Design review of a minibinder against a bacterial HPt domain

The starting design was a 93-residue helical minibinder, set against a bacterial protein containing an HPt domain.

Target: MDEMQSCLDVLRNNDVDVDAAVERLMGNDNLYLDFIKRLPEELNLATLRQALAQEDAESFHFHLHNLKGFAINLGIHEIADAAQAGLTEFRASQFRNITKLEGLLEEIEASGEKFASALGEIEEIEHANGES

Starting design: KKEQKKLRKMAKKVKKKLKKAKKKLKKVLKKNRKNKEDEEIEEEIEEILEQLYMYYMMYYMILMKTNGTPPSSGPEFDKFYKFLKKLFSFKSQ

This is the structural model for those sequences.
Amino acid sequence: MDEMQSCLDVLRNNDVDVDAAVERLMGNDNLYLDFIKRLPEELNLATLRQALAQEDAESFHFHLHNLKGFAINLGIHEIADAAQAGLTEFRASQFRNITKLEGLLEEIEASGEKFASALGEIEEIEHANGES
Amino acid sequence: KKEQKKLRKMAKKVKKKLKKAKKKLKKVLKKNRKNKEDEEIEEEIEEILEQLYMYYMMYYMILMKTNGTPPSSGPEFDKFYKFLKKLFSFKSQ
């Protein structure tokens, strides 16, 4: 019956605060799914790792802050909390504790893989209904 | 389409919220210059920046969906961050 709610339930089952996020988007479920599907692009781990390796403070801060903002607004608290921990460490010590920053990026990567599986499940739901 | 009209209405509301948040940010930044070590003021600034990020991202995504044309000069996040860096550069001096 409701393909949209089935897709949103995949996210709810992965502890995403969907209802609050959809409310922030003025109840527009389609717009919310469009934002959620940008998650692989918004992780931008290659850029974050490059900034870390080059000690590019502006690039690292900019992209990590963008990831935090994306995750908070879409209710993806697991990624938001890891990104915040990275920002907190970066503000405290910049690149002096690079091993800790690398570990936090590994946490973000692991969380991103979990949510990539969720996005794959959403795609399967959408594909199955398109074949009817 | 009805969705296009809904999106344009949302864009107007988001633009109004952006203006309000920018005004609030200017006020809190003035407070921060007078009370630099106040942790509560620093938290307020971060909250406003998160609100600005959300409204800017919403506005960008709505414009992309209504106009069908993304900016050719890079991600909208880069434009947002350049704006914030300008504000922080003034504050840092």

Its second helix made most of the contacts, reaching target Phe35, Phe70, Lys68 and Arg91 among others. The first helix lay against the target loop bearing Met26 and Asn28, and the third met target Glu58 and Phe62. Every structure and binding effect described here was computed, not measured. Each candidate carried binder mutations made on the parent, the best design up to that point.

Candidate 1. Binder Glu50 formed a salt bridge with target Lys68, and binder Met57 rested on target Phe70. The binder was modified through p.Glu50Asp and p.Met57Ser, and its predicted affinity rose, making this the parent. In a shifted pose, Asp50 kept the bridge and hydrogen-bonded to target His65, while Ser57 hydrogen-bonded to target Asn73. Shorter polar side chains may have seated the helix better, though neither was tested alone.

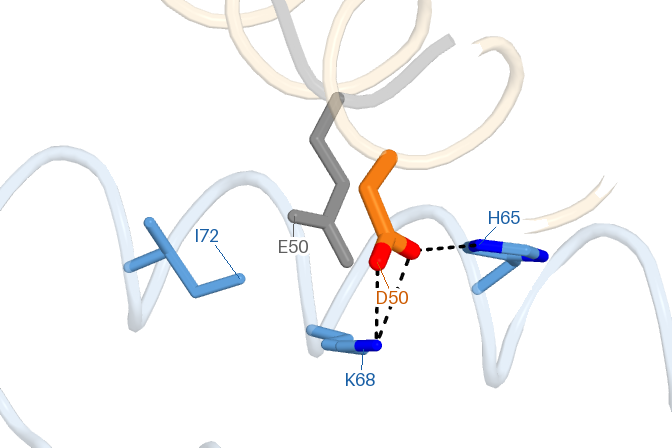
Mutation p.Glu50Asp near target His65 and Lys68, with the old side chain gray, the new one orange and target residues blue. Dashes in these pictures mark polar contacts in a single prediction; only those that persist from model to model count as bonds in the text.

Candidate 2. Binder Glu42 had no steady contact, Ser57 bonded to target Asn73, and binder Phe80 touched target Phe62. The variant with p.Glu42Phe, p.Ser57Arg and p.Phe80Lys was a weaker predicted binder. The pose moved, and neither Phe42 nor Lys80 held the target. Arg57 paired with target Glu42 but approached target Arg38, whose repulsion may have offset the gain.

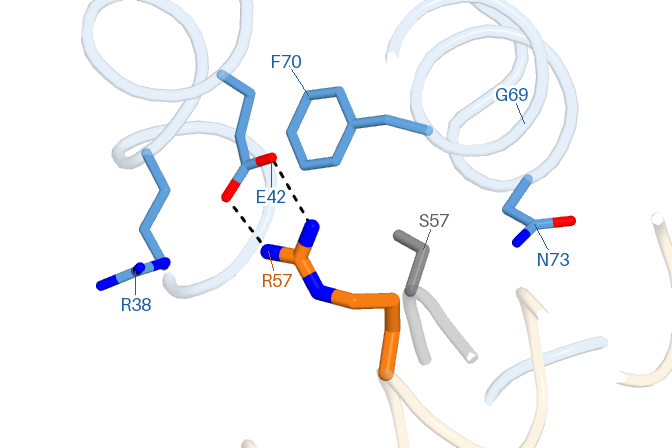
Mutation p.Ser57Arg near target Arg38, Glu42 and Asn73.

Candidate 3. Binder Tyr53 lay against target Phe62, His65 and Asn66. Per the model, p.Tyr53Phe probably boosted affinity, and it was carried forward. The ring kept those neighbours, suggesting that the site preferred no hydroxyl. Elsewhere, binder Glu43 gained a salt bridge to target Arg91, and binder Glu46 a hydrogen bond to target His65.

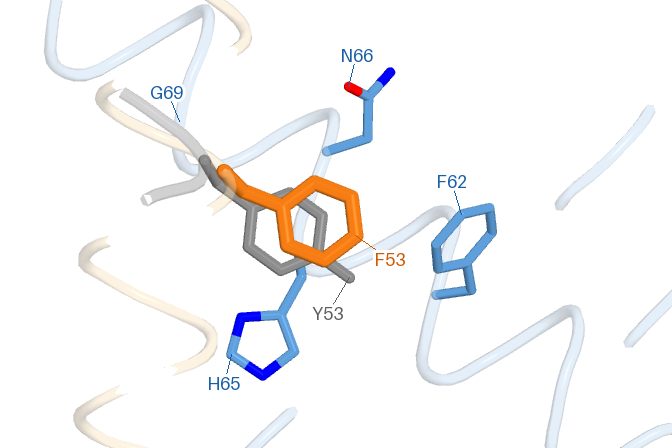
Mutation p.Tyr53Phe beside target Phe62, His65 and Asn66.

Candidate 4. Binder Lys85 leaned on target Glu58. With p.Lys85Arg, predicted affinity fell. Arg85 added a salt bridge to Glu58, but the pose shifted and binder Glu46 and Leu49 left target His65, perhaps costing more than the bridge supplied.

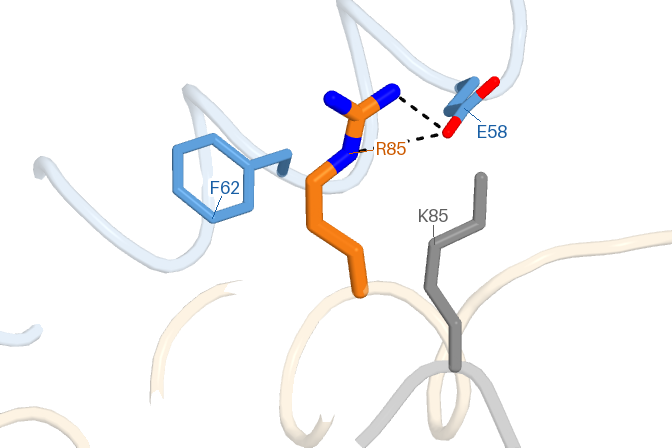
Mutation p.Lys85Arg near target Glu58 and Phe62, with the parent laid onto the new pose.

Candidate 5. Binder Glu46 hydrogen-bonded to target His61 and His65, binder Leu49 touched that same His65, and binder Met61 met target Phe35 and Asn73. Together, p.Glu46Gln, p.Leu49Ala and p.Met61Ile gave a far weaker predicted binder. The model could not place it reliably, so no new contacts could be read and no single mutation blamed.

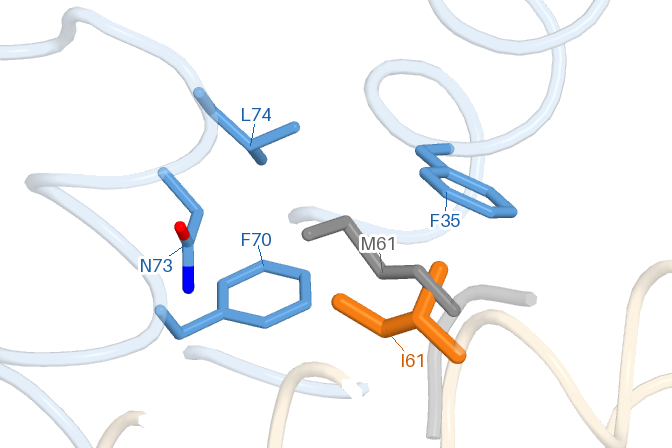
Mutation p.Met61Ile near target Phe35 and Asn73, with the variant laid onto the parent's pose.

Candidate 6. Binder Lys6 rested against target Met26. Per the model, p.Lys6Arg probably left affinity about unchanged, and the parent stayed. Arg6 hydrogen-bonded to the Met26 backbone, apparently an even trade for the packing.

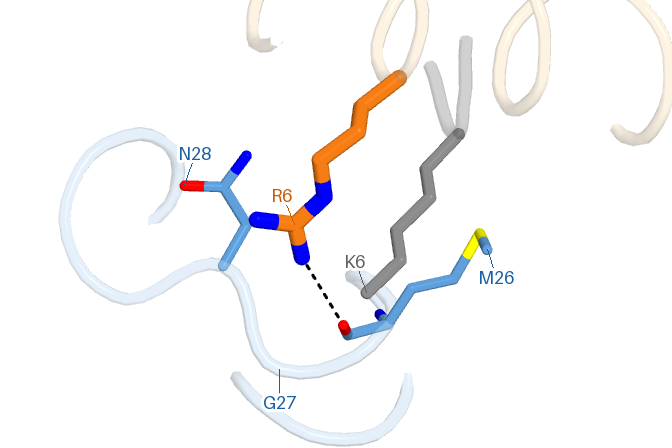
Mutation p.Lys6Arg beside target Met26, Gly27 and Asn28.

Candidate 7. Binder Ser57 bonded to target Asn73, while Ser89, in a binder loop, grazed target Glu58. The binder received p.Ser57Met and p.Ser89Thr, and its predicted affinity fell steeply. Thr89 hydrogen-bonded to Glu58 and Met57 returned to target Phe70, but binder Leu49 and Met58 lost packing. Methionine's bulk may have unsettled the helix, although its effect was not isolated.

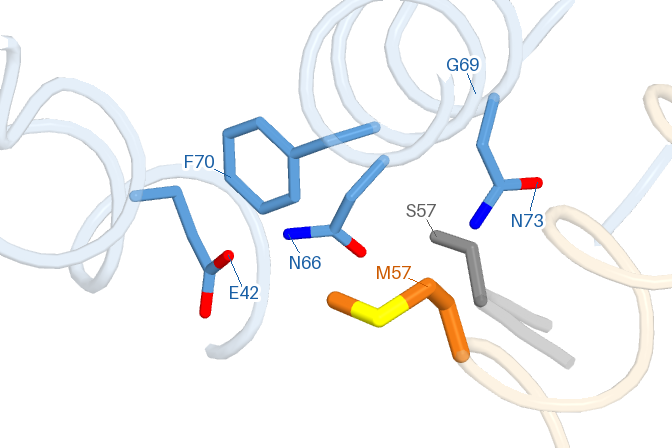
Mutation p.Ser57Met near target Gly69, Phe70 and Asn73.

Candidate 8. Binder Glu43 paired with target Arg91, binder Glu46 with target His61 and His65, and Ser57 with target Asn73. The variant bearing p.Glu43Gly, p.Glu46Ala and p.Ser57Gly was a much weaker predicted binder. All these polar links vanished, and the flexible glycines may also have loosened the helix.

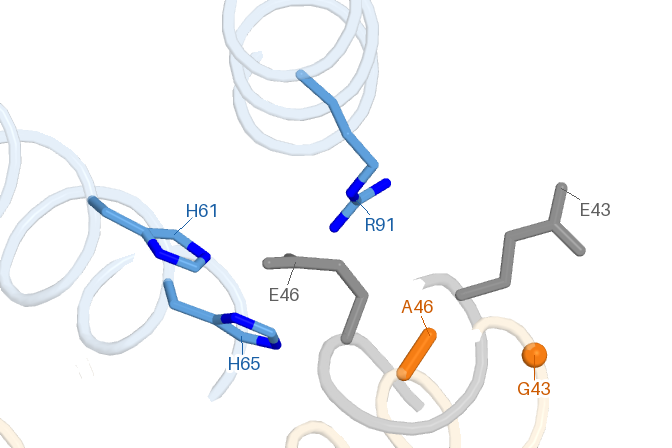
Mutations p.Glu46Ala and p.Glu43Gly near target His61, His65 and Arg91.

Candidate 9. Binder Glu46 hydrogen-bonded to target His61 and His65. Per the model, p.Glu46Leu probably lowered affinity. Leu46 lay against target Arg91 instead, and binder Glu43 lost its bridge to that arginine. This lone mutation suggested that hydrophobic packing could not replace the carboxylate's bonds.

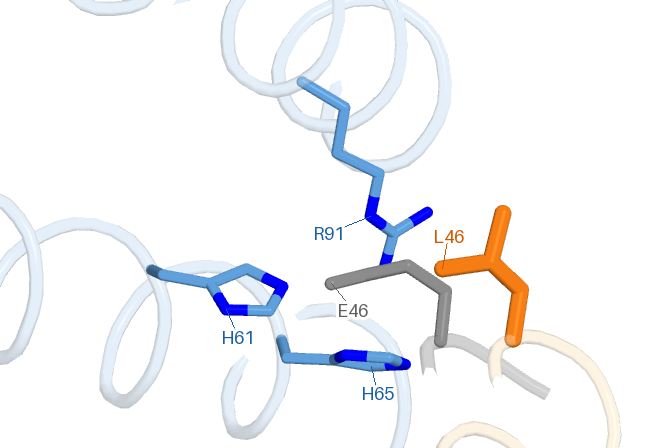
Mutation p.Glu46Leu near target His61, His65 and Arg91.

Candidate 10. Binder Lys85 leaned on target Glu58. The binder was altered through p.Lys85Tyr, and its computed affinity fell. Tyr85 touched both Glu58 and target Phe62, but binder Glu43 lost target Arg91. Removing a positive charge beside an acid may have outweighed the added packing.

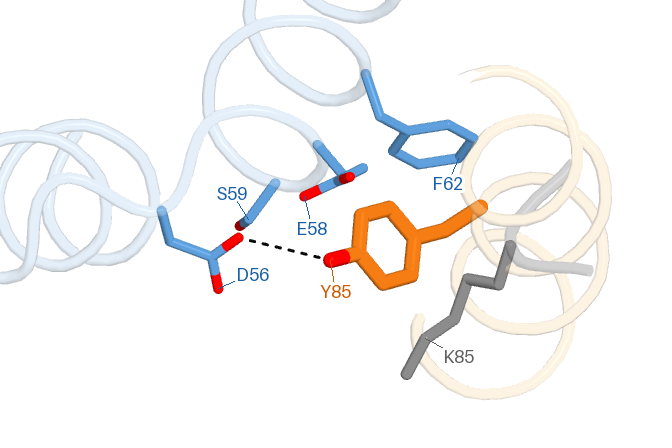
Mutation p.Lys85Tyr near target Glu58 and Phe62.

Candidate 11. Binder Phe53 sat against target Phe62, His65 and Asn66, and binder Ile62 brushed target Phe35. The variant with p.Phe53Met and p.Ile62Thr was a far weaker predicted binder. Both positions kept their neighbours, though binder Glu43 lost target Arg91 and binder Met64 lost Phe35. A flexible chain may have fitted worse than the flat ring, or threonine may have weakened the helix.

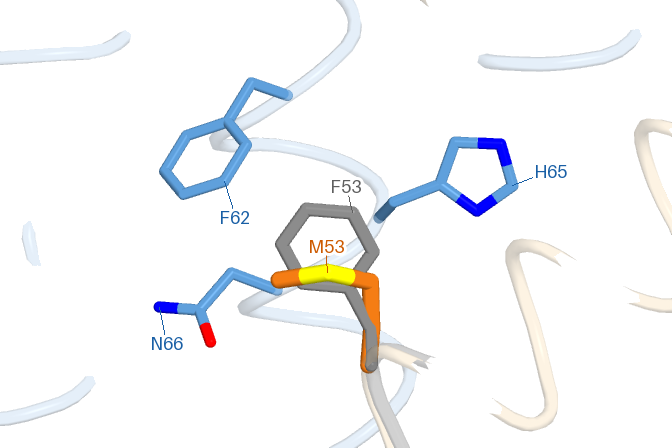
Mutation p.Phe53Met beside target Phe62, His65 and Asn66.

Candidate 12. Binder Leu49 touched target His65, Ser57 bonded to target Asn73, and binder Ser89 grazed target Glu58. Per the model, p.Leu49Glu, p.Ser57Ala and p.Ser89His together probably lowered affinity. Glu49 bridged to target Arg91, Ala57 met target Gly69 and Phe70, and His89 hydrogen-bonded to Glu58. However, binder Glu43 lost Arg91, binder Glu46 lost its His65 bond, and binder Lys91 approached Arg91's like charge. The new links seemingly displaced more useful ones.

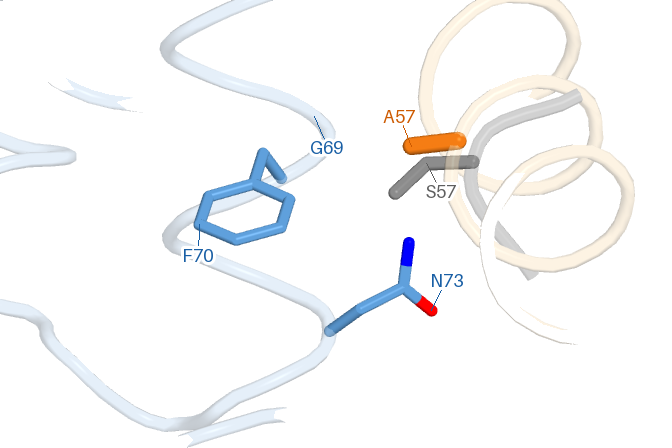
Mutation p.Ser57Ala near target Gly69, Phe70 and Asn73.

Candidate 13. Binder Ser57 bonded to target Asn73, and binder Tyr60 had no lasting contact. With p.Ser57Asp and p.Tyr60His, predicted affinity held roughly steady, and the parent remained. Asp57 only skimmed target Phe70 and Asn73, and His60 stayed free, suggesting that the serine's hydrogen bond was dispensable.

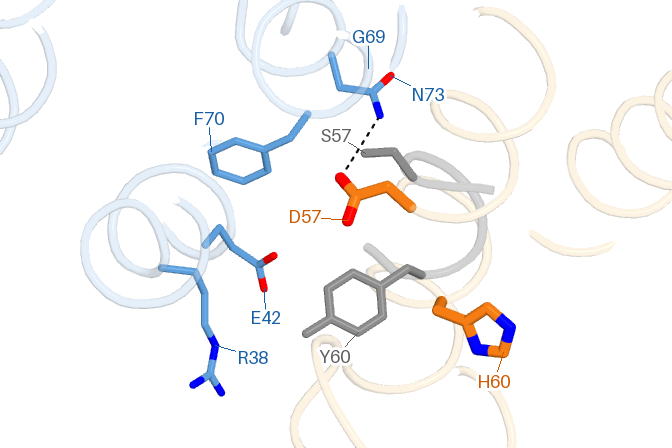
Mutations p.Ser57Asp and p.Tyr60His near target Arg38, Phe70 and Asn73.

Candidate 14. Binder Glu43 paired with target Arg91, binder Tyr60 had no steady partner, and binder Met61 touched target Phe35 and Asn73. The variant with p.Glu43Asp, p.Tyr60Ile and p.Met61Phe was a stronger predicted binder and became the parent. Asp43 kept the bridge, Ile60 made no steady contact, and Ser57 lost its hydrogen bond. Phe61 spread across target Leu31, Asp34, Phe35 and Arg38. That broader packing plausibly helped, but was never tested alone.

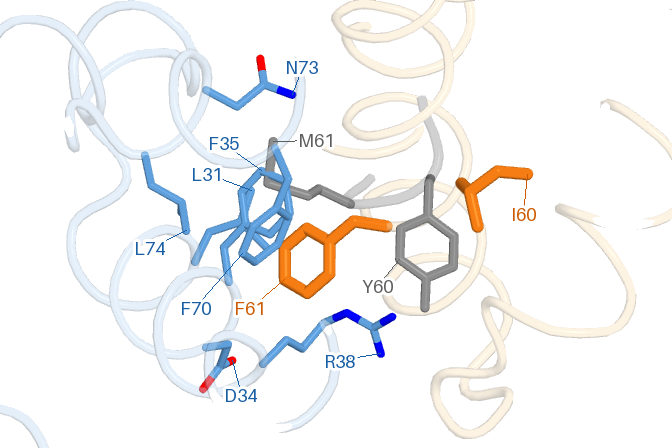
Mutations p.Met61Phe and p.Tyr60Ile near target Leu31, Asp34, Phe35 and Arg38.

Candidate 15. Binder Leu84 rested on target Phe62. Per the model, p.Leu84Arg probably lowered affinity sharply. Arg84 still touched Phe62 and hydrogen-bonded to target His61, but binder Glu46 lost its His61 bond and binder Phe88 moved off Phe62. The long, charged side chain likely disrupted a hydrophobic cluster.

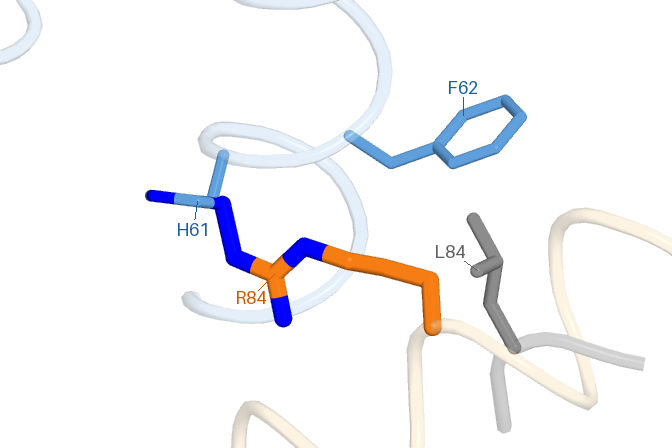
Mutation p.Leu84Arg beside target His61 and Phe62.

Candidate 16. Binder Lys85 still leaned on target Glu58. The current parent was modified through p.Lys85Arg, and its predicted affinity held about steady, so the lysine stayed. Arg85 again formed a salt bridge with Glu58. Unlike in candidate 4, the pose held, which may explain the absence of a penalty.

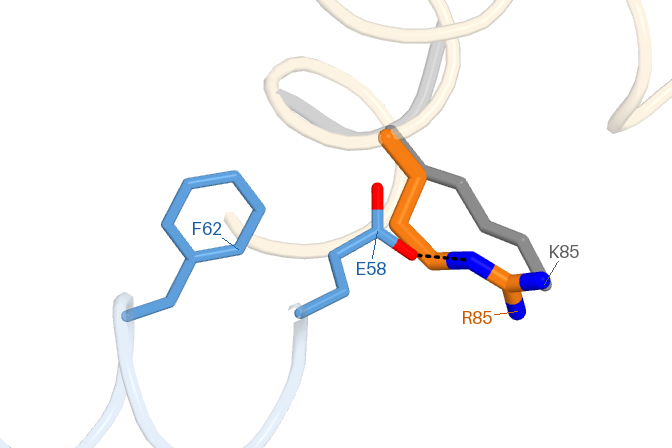
Mutation p.Lys85Arg near target Glu58 and Phe62.

Candidate 14 was the best design overall, with a confidently modelled interface and far stronger predicted binding than the start. It carried p.Glu43Asp, p.Glu50Asp, p.Tyr53Phe, p.Met57Ser, p.Tyr60Ile and p.Met61Phe.

Final design: KKEQKKLRKMAKKVKKKLKKAKKKLKKVLKKNRKNKEDEEIEDEIEEILDQLFMYYSMYIFILMKTNGTPPSSGPEFDKFYKFLKKLFSFKSQ

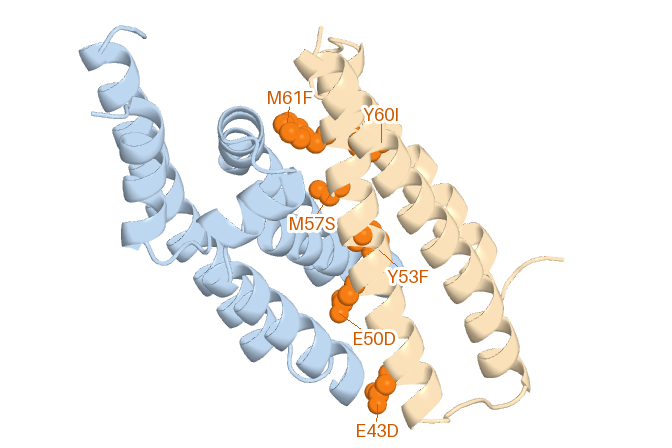
The final complex, with the target pale blue, the binder pale orange and side chains that differ from the start as orange spheres.

The predictions favored hydrophobic packing flanked by acids. Binder Phe53 and Leu84 against target Phe62, and Glu46 against target His61 and His65, had support from single mutations. Combined mutations favored binder Phe61 over target Leu31 and Phe35, aspartates at binder 43 and 50 facing target Arg91 and Lys68, and a small polar residue at binder 57. Lysine sufficed at binder 85, beside target Glu58.

The predictions argued against removing the acid at binder 46, putting arginine at 84 or tyrosine at 85 and, less certainly, long side chains at 57 or glycines in the second helix. New salt bridges and hydrogen bonds were no assurance of better predicted binding, especially when existing contacts gave way.